Client: What chemical problem does this site pose?

Consultant: The target, a deaminase domain-containing protein from Bacillus pseudomycoides, mixes greasy side chains with both kinds of charge. A binder has to cover the former without burying the latter unpaired. All structures and outcomes here are a model's predictions, untested by experiment.

Client: The target sequence is: MGNEPVLEKKSAEFFDELNLKSEQKVPTEGLDKTLNNYRRLKDKADASRSLLPPKYQKEDMTGFKIGNTAYAEVNIKNHFEGELKSFSKYGNLNKNGEVTSVPGWVSSKKLEDRRYYKDVLKVNSDNQIDLEKGYLRDKDTEYKIIEGISDKLKDNYDAEGVIHLYTERDVCLSCDNVLKSFSTDYKNITLNIYDALGNIYKLRNGSIITD

The starting minibinder, 75 residues long, is: MDEREERNFKRKFYRYVKNGDVEKAIELALEFLRDYRKENGSSFPKNFVLFFLSFYLDFPGFREELLELLKELFQ

In silico complex, binder last:
Amino acid sequence: MGNEPVLEKKSAEFFDELNLKSEQKVPTEGLDKTLNNYRRLKDKADASRSLLPPKYQKEDMTGFKIGNTAYAEVNIKNHFEGELKSFSKYGNLNKNGEVTSVPGWVSSKKLEDRRYYKDVLKVNSDNQIDLEKGYLRDKDTEYKIIEGISDKLKDNYDAEGVIHLYTERDVCLSCDNVLKSFSTDYKNITLNIYDALGNIYKLRNGSIITD
Amino acid sequence: MDEREERNFKRKFYRYVKNGDVEKAIELALEFLRDYRKENGSSFPKNFVLFFLSFYLDFPGFREELLELLKELFQ
Repeated sequence: MGNEPVLEKKSAEFFDELNLKSEQKVPTEGLDKTLNNYRRLKDKADASRSLLPPKYQKEDMTGFKIGNTAYAEVNIKNHFEGELKSFSKYGNLNKNGEVTSVPGWVSSKKLEDRRYYKDVLKVNSDNQIDLEKGYLRDKDTEYKIIEGISDKLKDNYDAEGVIHLYTERDVCLSCDNVLKSFSTDYKNITLNIYDALGNIYKLRNGSIITD
Repeated sequence: MDEREERNFKRKFYRYVKNGDVEKAIELALEFLRDYRKENGSSFPKNFVLFFLSFYLDFPGFREELLELLKELFQ
């Protein structure tokens, strides 16, 4: 709730200025709801990041803070309603294949227990599949969150609900593949994906949708 | 315009704005949006509106320059 009235007022001012001066009227239907969700989820992700040690509050050369945090708001009727947060450097397997845990943050599962490991890809820094120079993206926060949600749902493929997932960095090809596979399995769940670059899209039944 | 070009634009724009390189941010955006309009006509896609709005909200010192950029591009 915080500064929602201020954000709503500032958003309205932005659109008023743009539409008043433009030859083309910018379509604004539905943008206020989407913007409110975007800002709320970003605030939650920022709050989650603030819990990390000071070294992870520093920016790297890309202008992003070190690592990635993601925050998911999950409302799946009769199965799971709650929040998940993930940090790229927390909850991964160690060199011995053992799960590391940080209370309050999503942990990876052992490889044999992962439902979507088959959909994880090696992707290079240019967001291209690259079997030689790419990194297997199995530590990505989006992937870990999806594995965590799938563990709560198990074989309840008819489950209905909505997931809002905000991630600080843009979703790579690997995590996009994982998200689409999850969406195909749980065809009645709508996934809303947001990042800090203003990318917003919605998945349902394996496909990007526009409503 | 393909998804890779859009992604690269958004990342570069973000970096310039974060670093306070307003002139470079504006130059980049004008070049990208002019090319976008040549390929797609005069329409302005919804996701770019949200992208620029997020910068309007997050970078108050950039608001005047951003609005001037958008006004020229929509006129």

How do they meet?

Consultant: The binder's helices 3 and 4 cover target F14, F15, L31 and L35, while helix 1 reaches target F64, D170 and L197. Each candidate is compared with the template, the best design so far. Positions refer to the binder, and labels such as F14 to the target.

Client: What about A to G at position 29, V to A at 49 and F to L at 51?

Consultant: Computed binding goes down. In helix 3, valine 49 nestles against target F15, V26 and L31, whereas alanine only grazes F14, probably leaving a gap. Position 51 keeps L197, and 29 stays off the interface.

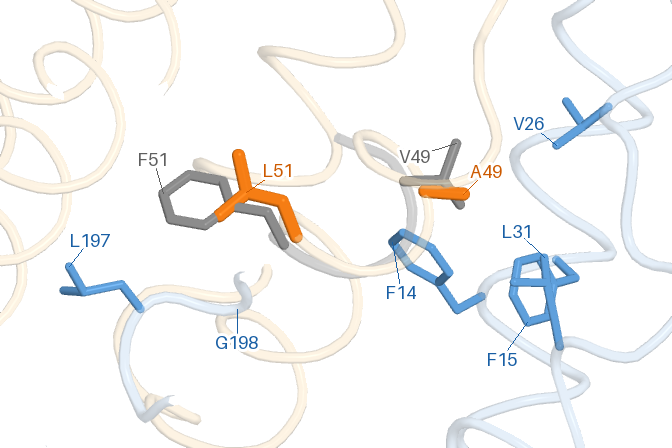
V to A at 49 and F to L at 51 near target F15, V26, L31 and L197, with old side chains gray, new ones orange and target residues blue. Dashes in these pictures mark polar contacts in a single prediction; the description keeps to bonds found in a majority of the models.

Client: N to Y at position 47, S to F at 54 and Q to Y at 75?

Consultant: Computed binding falls sharply, and no reliable pose emerges. Originally, 47 and 54 skim the target and the terminal glutamine hydrogen-bonds to its K21 backbone. Three added rings may crowd the interface.

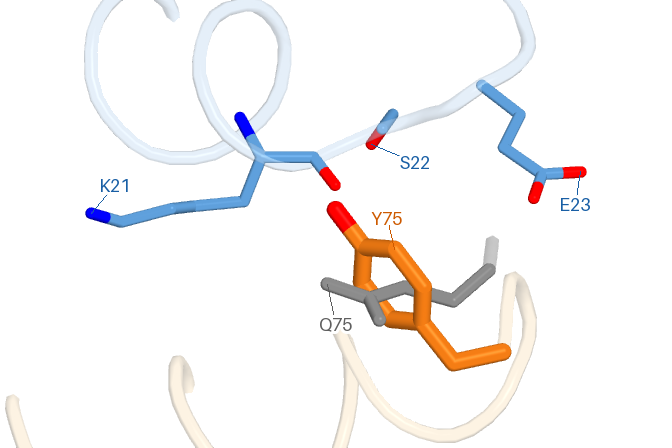
Q to Y at 75, overlaid on the template's pose, near target K21, S22 and E23.

Client: K to Q at position 46, L to F at 50 and L to E at 57?

Consultant: The score is about level, so the template stays. Position 46 keeps target L31, and phenylalanine 50 adds T34, L35 and G198. Glutamate 57 gives up L7 and K10 and pairs with R39, which the binder's aspartate 58 loses. Gains and losses may cancel.

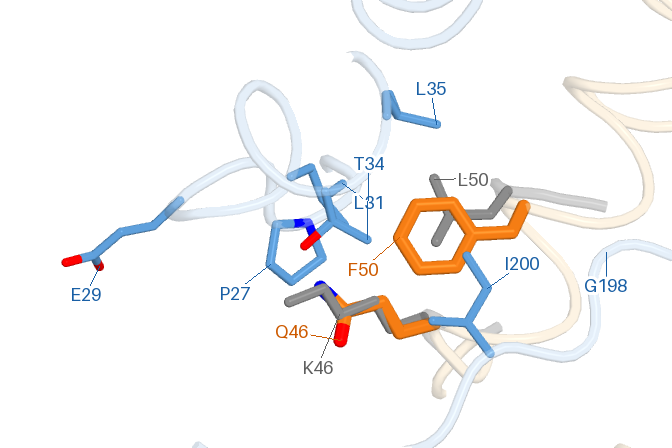
L to F at 50 and K to Q at 46 near target L31, T34, L35 and I200.

Client: K to N at position 10, K to I at 46 and V to L at 49?

Consultant: This candidate is far inferior by the score and cannot be placed reliably. The template's lysine 10 hydrogen-bonds to target N199, and 46 and 49 both touch L31. Disturbing any of these could be responsible.

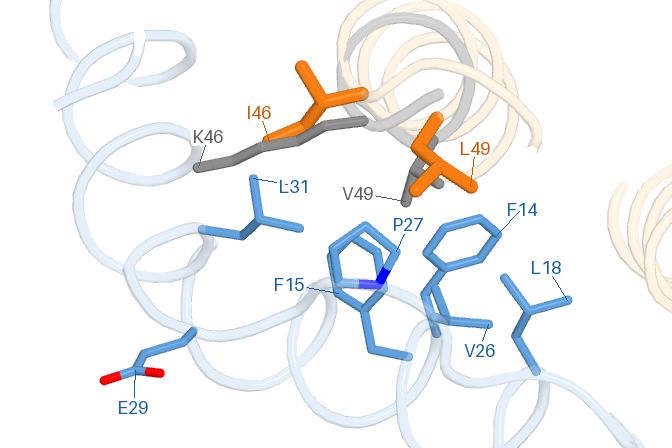
V to L at 49 and K to I at 46 near target F15, V26 and L31.

Client: V to L at position 49 with L to R at 57?

Consultant: Computed binding drops. Leucine 49, though larger, loses target F15 and V26. Arginine 57 pairs with D43 but sits near the positive R39, and aspartate 58 switches from R39 to K42. Poor fit and repulsion are both plausible.

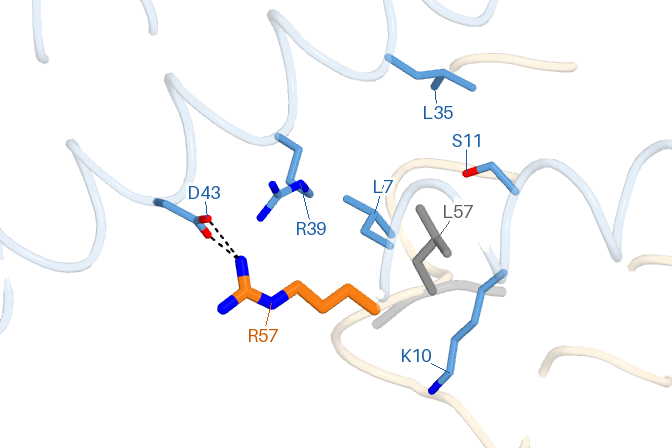
L to R at 57 near target L7, R39 and D43.

Client: R to T at position 7 and F to N at 44?

Consultant: The pair is inferior by the score. In helix 1, arginine 7 touches target N127 and forms a salt bridge with D170. Threonine still meets D170 but cannot balance its charge, a likely cost. Loop position 44 has no steady partner either way.

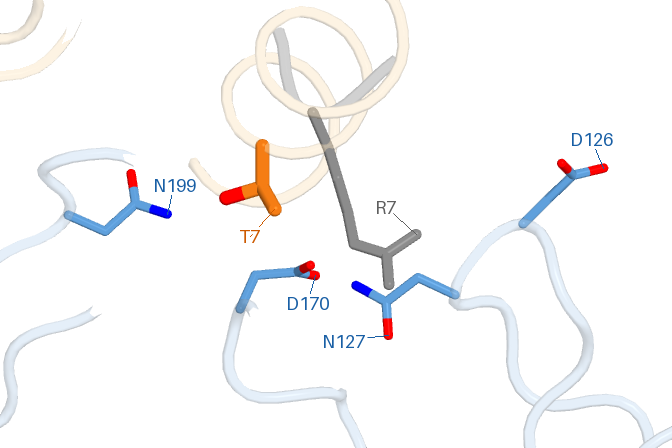
R to T at 7 near target N127 and D170.

Client: N to S at position 47 and L to F at 50?

Consultant: Computed binding goes up, and this becomes the template. Phenylalanine 50 keeps target L31 and I200 and adds T34, L35, Y38 and G198, apparently filling a hydrophobic hollow. Serine 47 gives up a faint touch on G198, and its share is unknown.

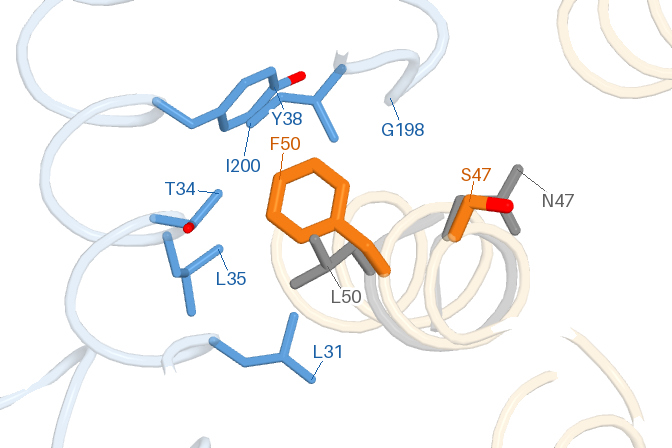
L to F at 50 and N to S at 47 near target L31, L35, Y38 and I200.

Client: R to L at position 4 and F to I at 51?

Consultant: Computed binding plunges, leaving no trustworthy pose. Arginine 4 only skirts the target near Q128, and phenylalanine 51 rests on L197. Those modest contacts do not explain so large a loss.

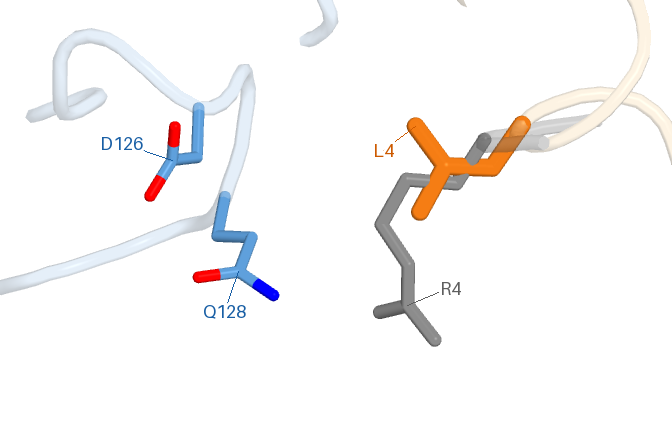
R to L at 4 near target D126 and Q128.

Client: L to N at position 53 and F to H at 74?

Consultant: By the score, this is inferior. The pose moves, and asparagine 53 trades target F14 and F15 for L35. In helix 4, histidine 74 loses L18, S22 and V26. Polar groups probably suit this greasy surface poorly.

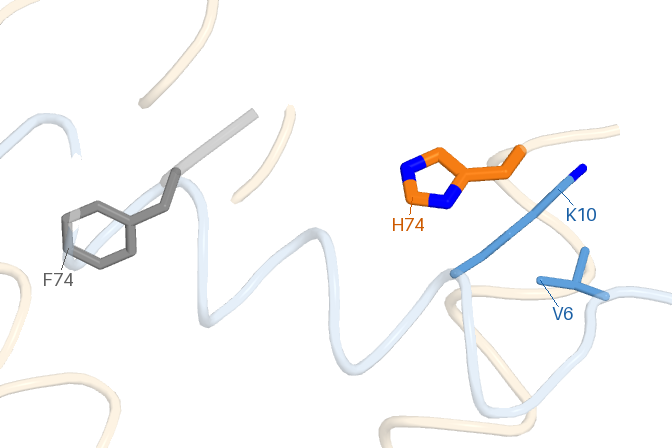
F to H at 74, with the old binder overlaid on the new pose, alongside target V6 and K10.

Client: R to N at position 7, Y to F at 14 and L to V at 67?

Consultant: Computed binding declines. In an altered pose, asparagine 7 hydrogen-bonds to target N199 instead of pairing with D170. Position 14 loses F64 and L197 and only brushes G63, while 67 keeps F14. Helix 1 seems less well anchored.

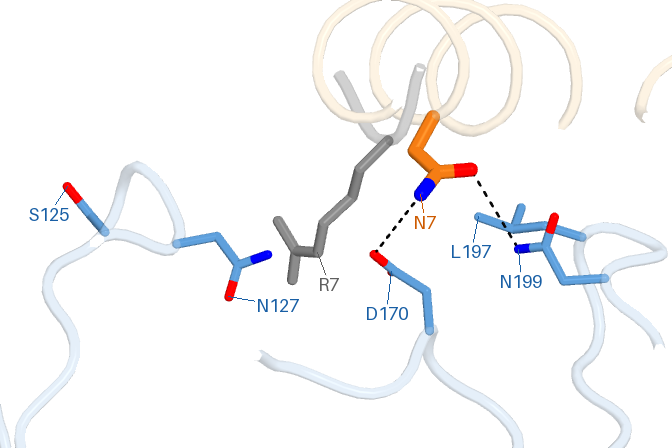
R to N at 7 near target D170, L197 and N199.

Client: N to K at position 19, K to Q at 46 and F to L at 51?

Consultant: This candidate is superior by the score, and all three mutations join the template. Position 46 moves its hydrogen bond from the target's E29 backbone to that of P27, keeping L31. Leucine 51 retains L197, 19 has no steady contact, and leucine 53 regains L35. No single cause stands out.

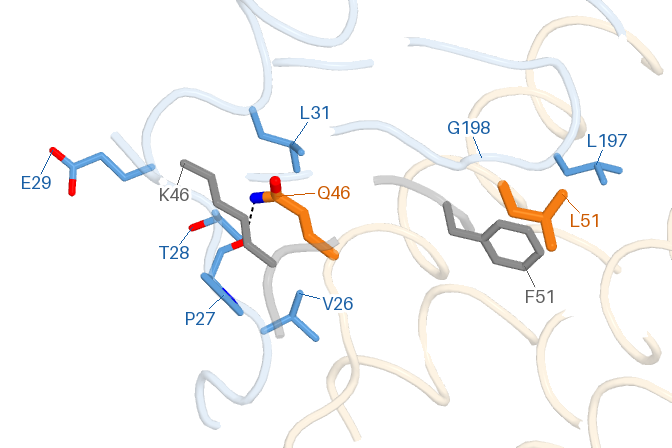
K to Q at 46 and F to L at 51 near target P27, E29, L31 and L197.

Client: R to K at position 4 and S to V at 43?

Consultant: Computed binding goes down. Position 4 stays peripheral, while valine 43 newly touches target K25 and the neighboring loop backbone hydrogen-bonds to it. These added contacts leave the decline unexplained.

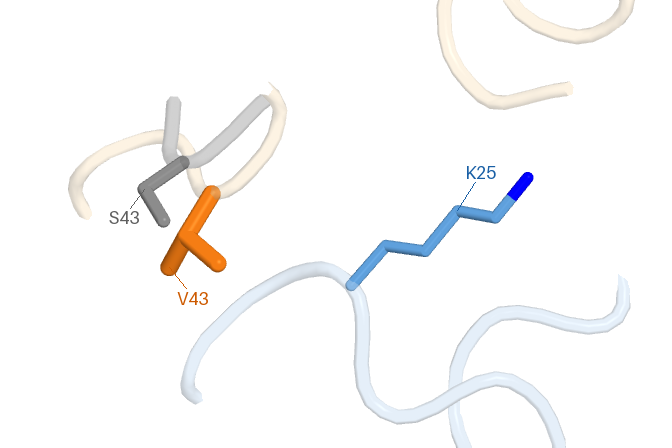
S to V at 43 near target K25.

Client: S to V at position 43 with Q to E at 46?

Consultant: Here computed binding falls steeply. Valine only grazes target Q24, and glutamate 46 loses both L31 and the P27 hydrogen bond. Unlike glutamine, it cannot donate to a backbone carbonyl, and nearby E29 may repel it.

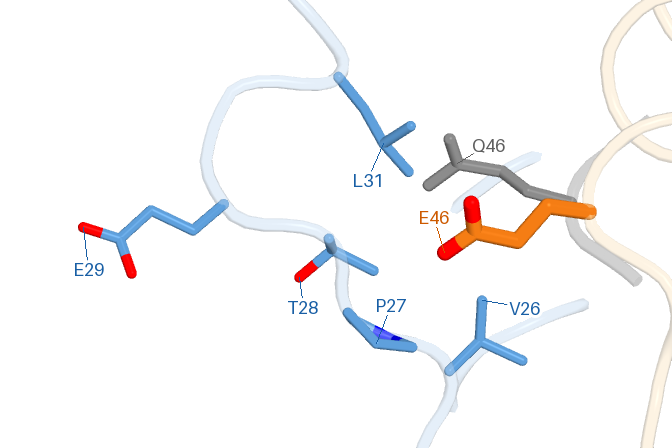
Q to E at 46 near target P27, E29 and L31.

Client: Y to Q at position 56 and L to Y at 57?

Consultant: The result is far inferior by the score. Glutamine 56 picks up target L7, but tyrosine 57 loses L35 while keeping L7 and R39. The binder repositions and phenylalanine 50 leaves G198, so the bulkier ring may unseat helix 3.

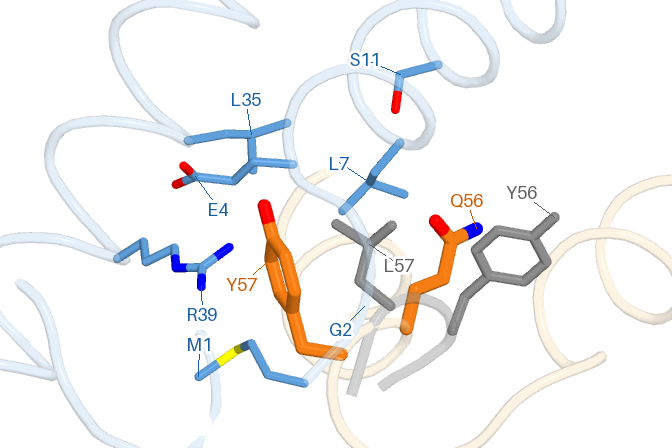
L to Y at 57 and Y to Q at 56 near target L7, L35 and R39.

Client: R to E at position 4, P to L at 60 and L to F at 73?

Consultant: Computed binding drops heavily, with no dependable placement. In the template, 4 just reaches target Q128, 73 just reaches V26, and 60 has no steady contact. Charge reversal or a disturbed binder fold might matter, but the contacts cannot say.

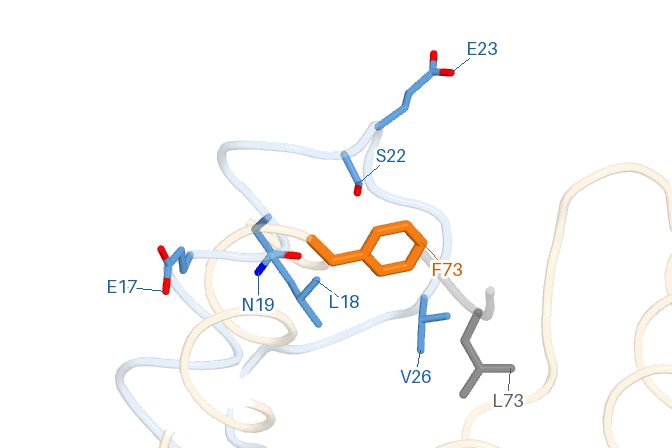
L to F at 73, overlaid on the template's pose, near target L18, S22 and V26.

Client: F to I at position 50, L to M at 53 and F to V at 74?

Consultant: Computed binding rises, making this the template. The binder settles differently: isoleucine 50 exchanges target L31 and T34 for Y38, keeping L35, G198 and I200. Methionine 53 swaps F15 for F14, and valine 74 leaves L18, S22 and V26 for F15. Serine 54 gains a hydrogen bond with R39. The hydrophobic side chains seem to fit better as a set.

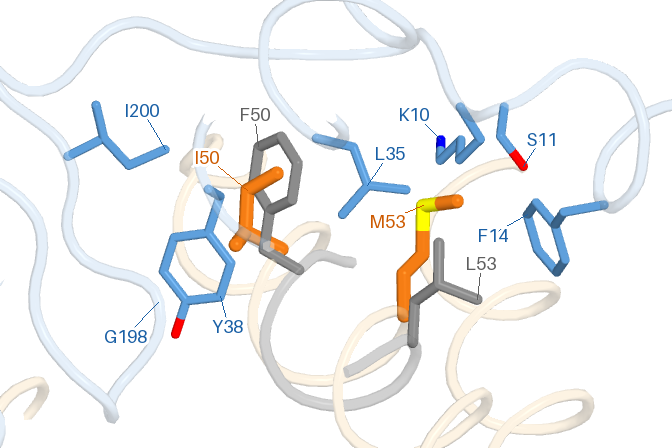
F to I at 50 and L to M at 53 near target F14, L35, Y38 and I200.

Client: Which design is best overall?

Consultant: That last candidate, far superior to the start by the score and with a confidently predicted interface: MDEREERNFKRKFYRYVKKGDVEKAIELALEFLRDYRKENGSSFPQSFVILFMSFYLDFPGFREELLELLKELVQ

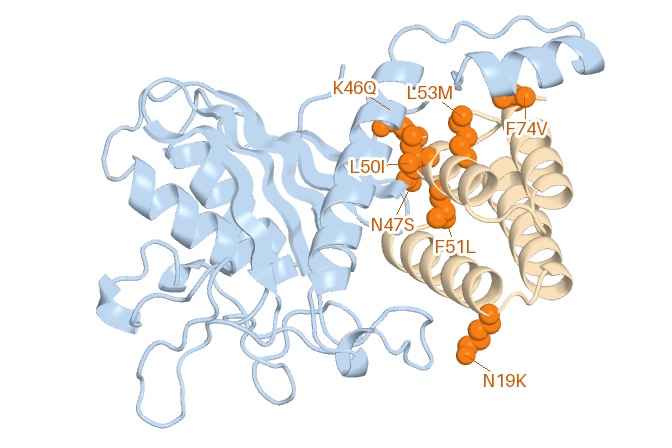
The whole final complex, target pale blue and binder pale orange, with side chains that differ from the start as orange spheres.

Client: What does this target want from a binder?

Consultant: The predictions favor a hydrophobic center: isoleucine 50 against target L35, Y38 and I200, leucine 51 on L197, and methionine 53, leucines 67 and 70 and valine 74 around F14 and F15. Tyrosine 14 covers F64 and L197. At the rim they favor complementary charges, with arginines 7 and 11 at target D170, lysine 10 at E4, lysine 18 at E59 and aspartate 58 at R39 and K42.

Mutations came in groups, so individual effects are uncertain. Still, the predictions argue against polar residues at 53 and 74, glutamate at 46, arginine or tyrosine at 57, valine at 43, resizing valine 49, and replacing arginine 4 or 7.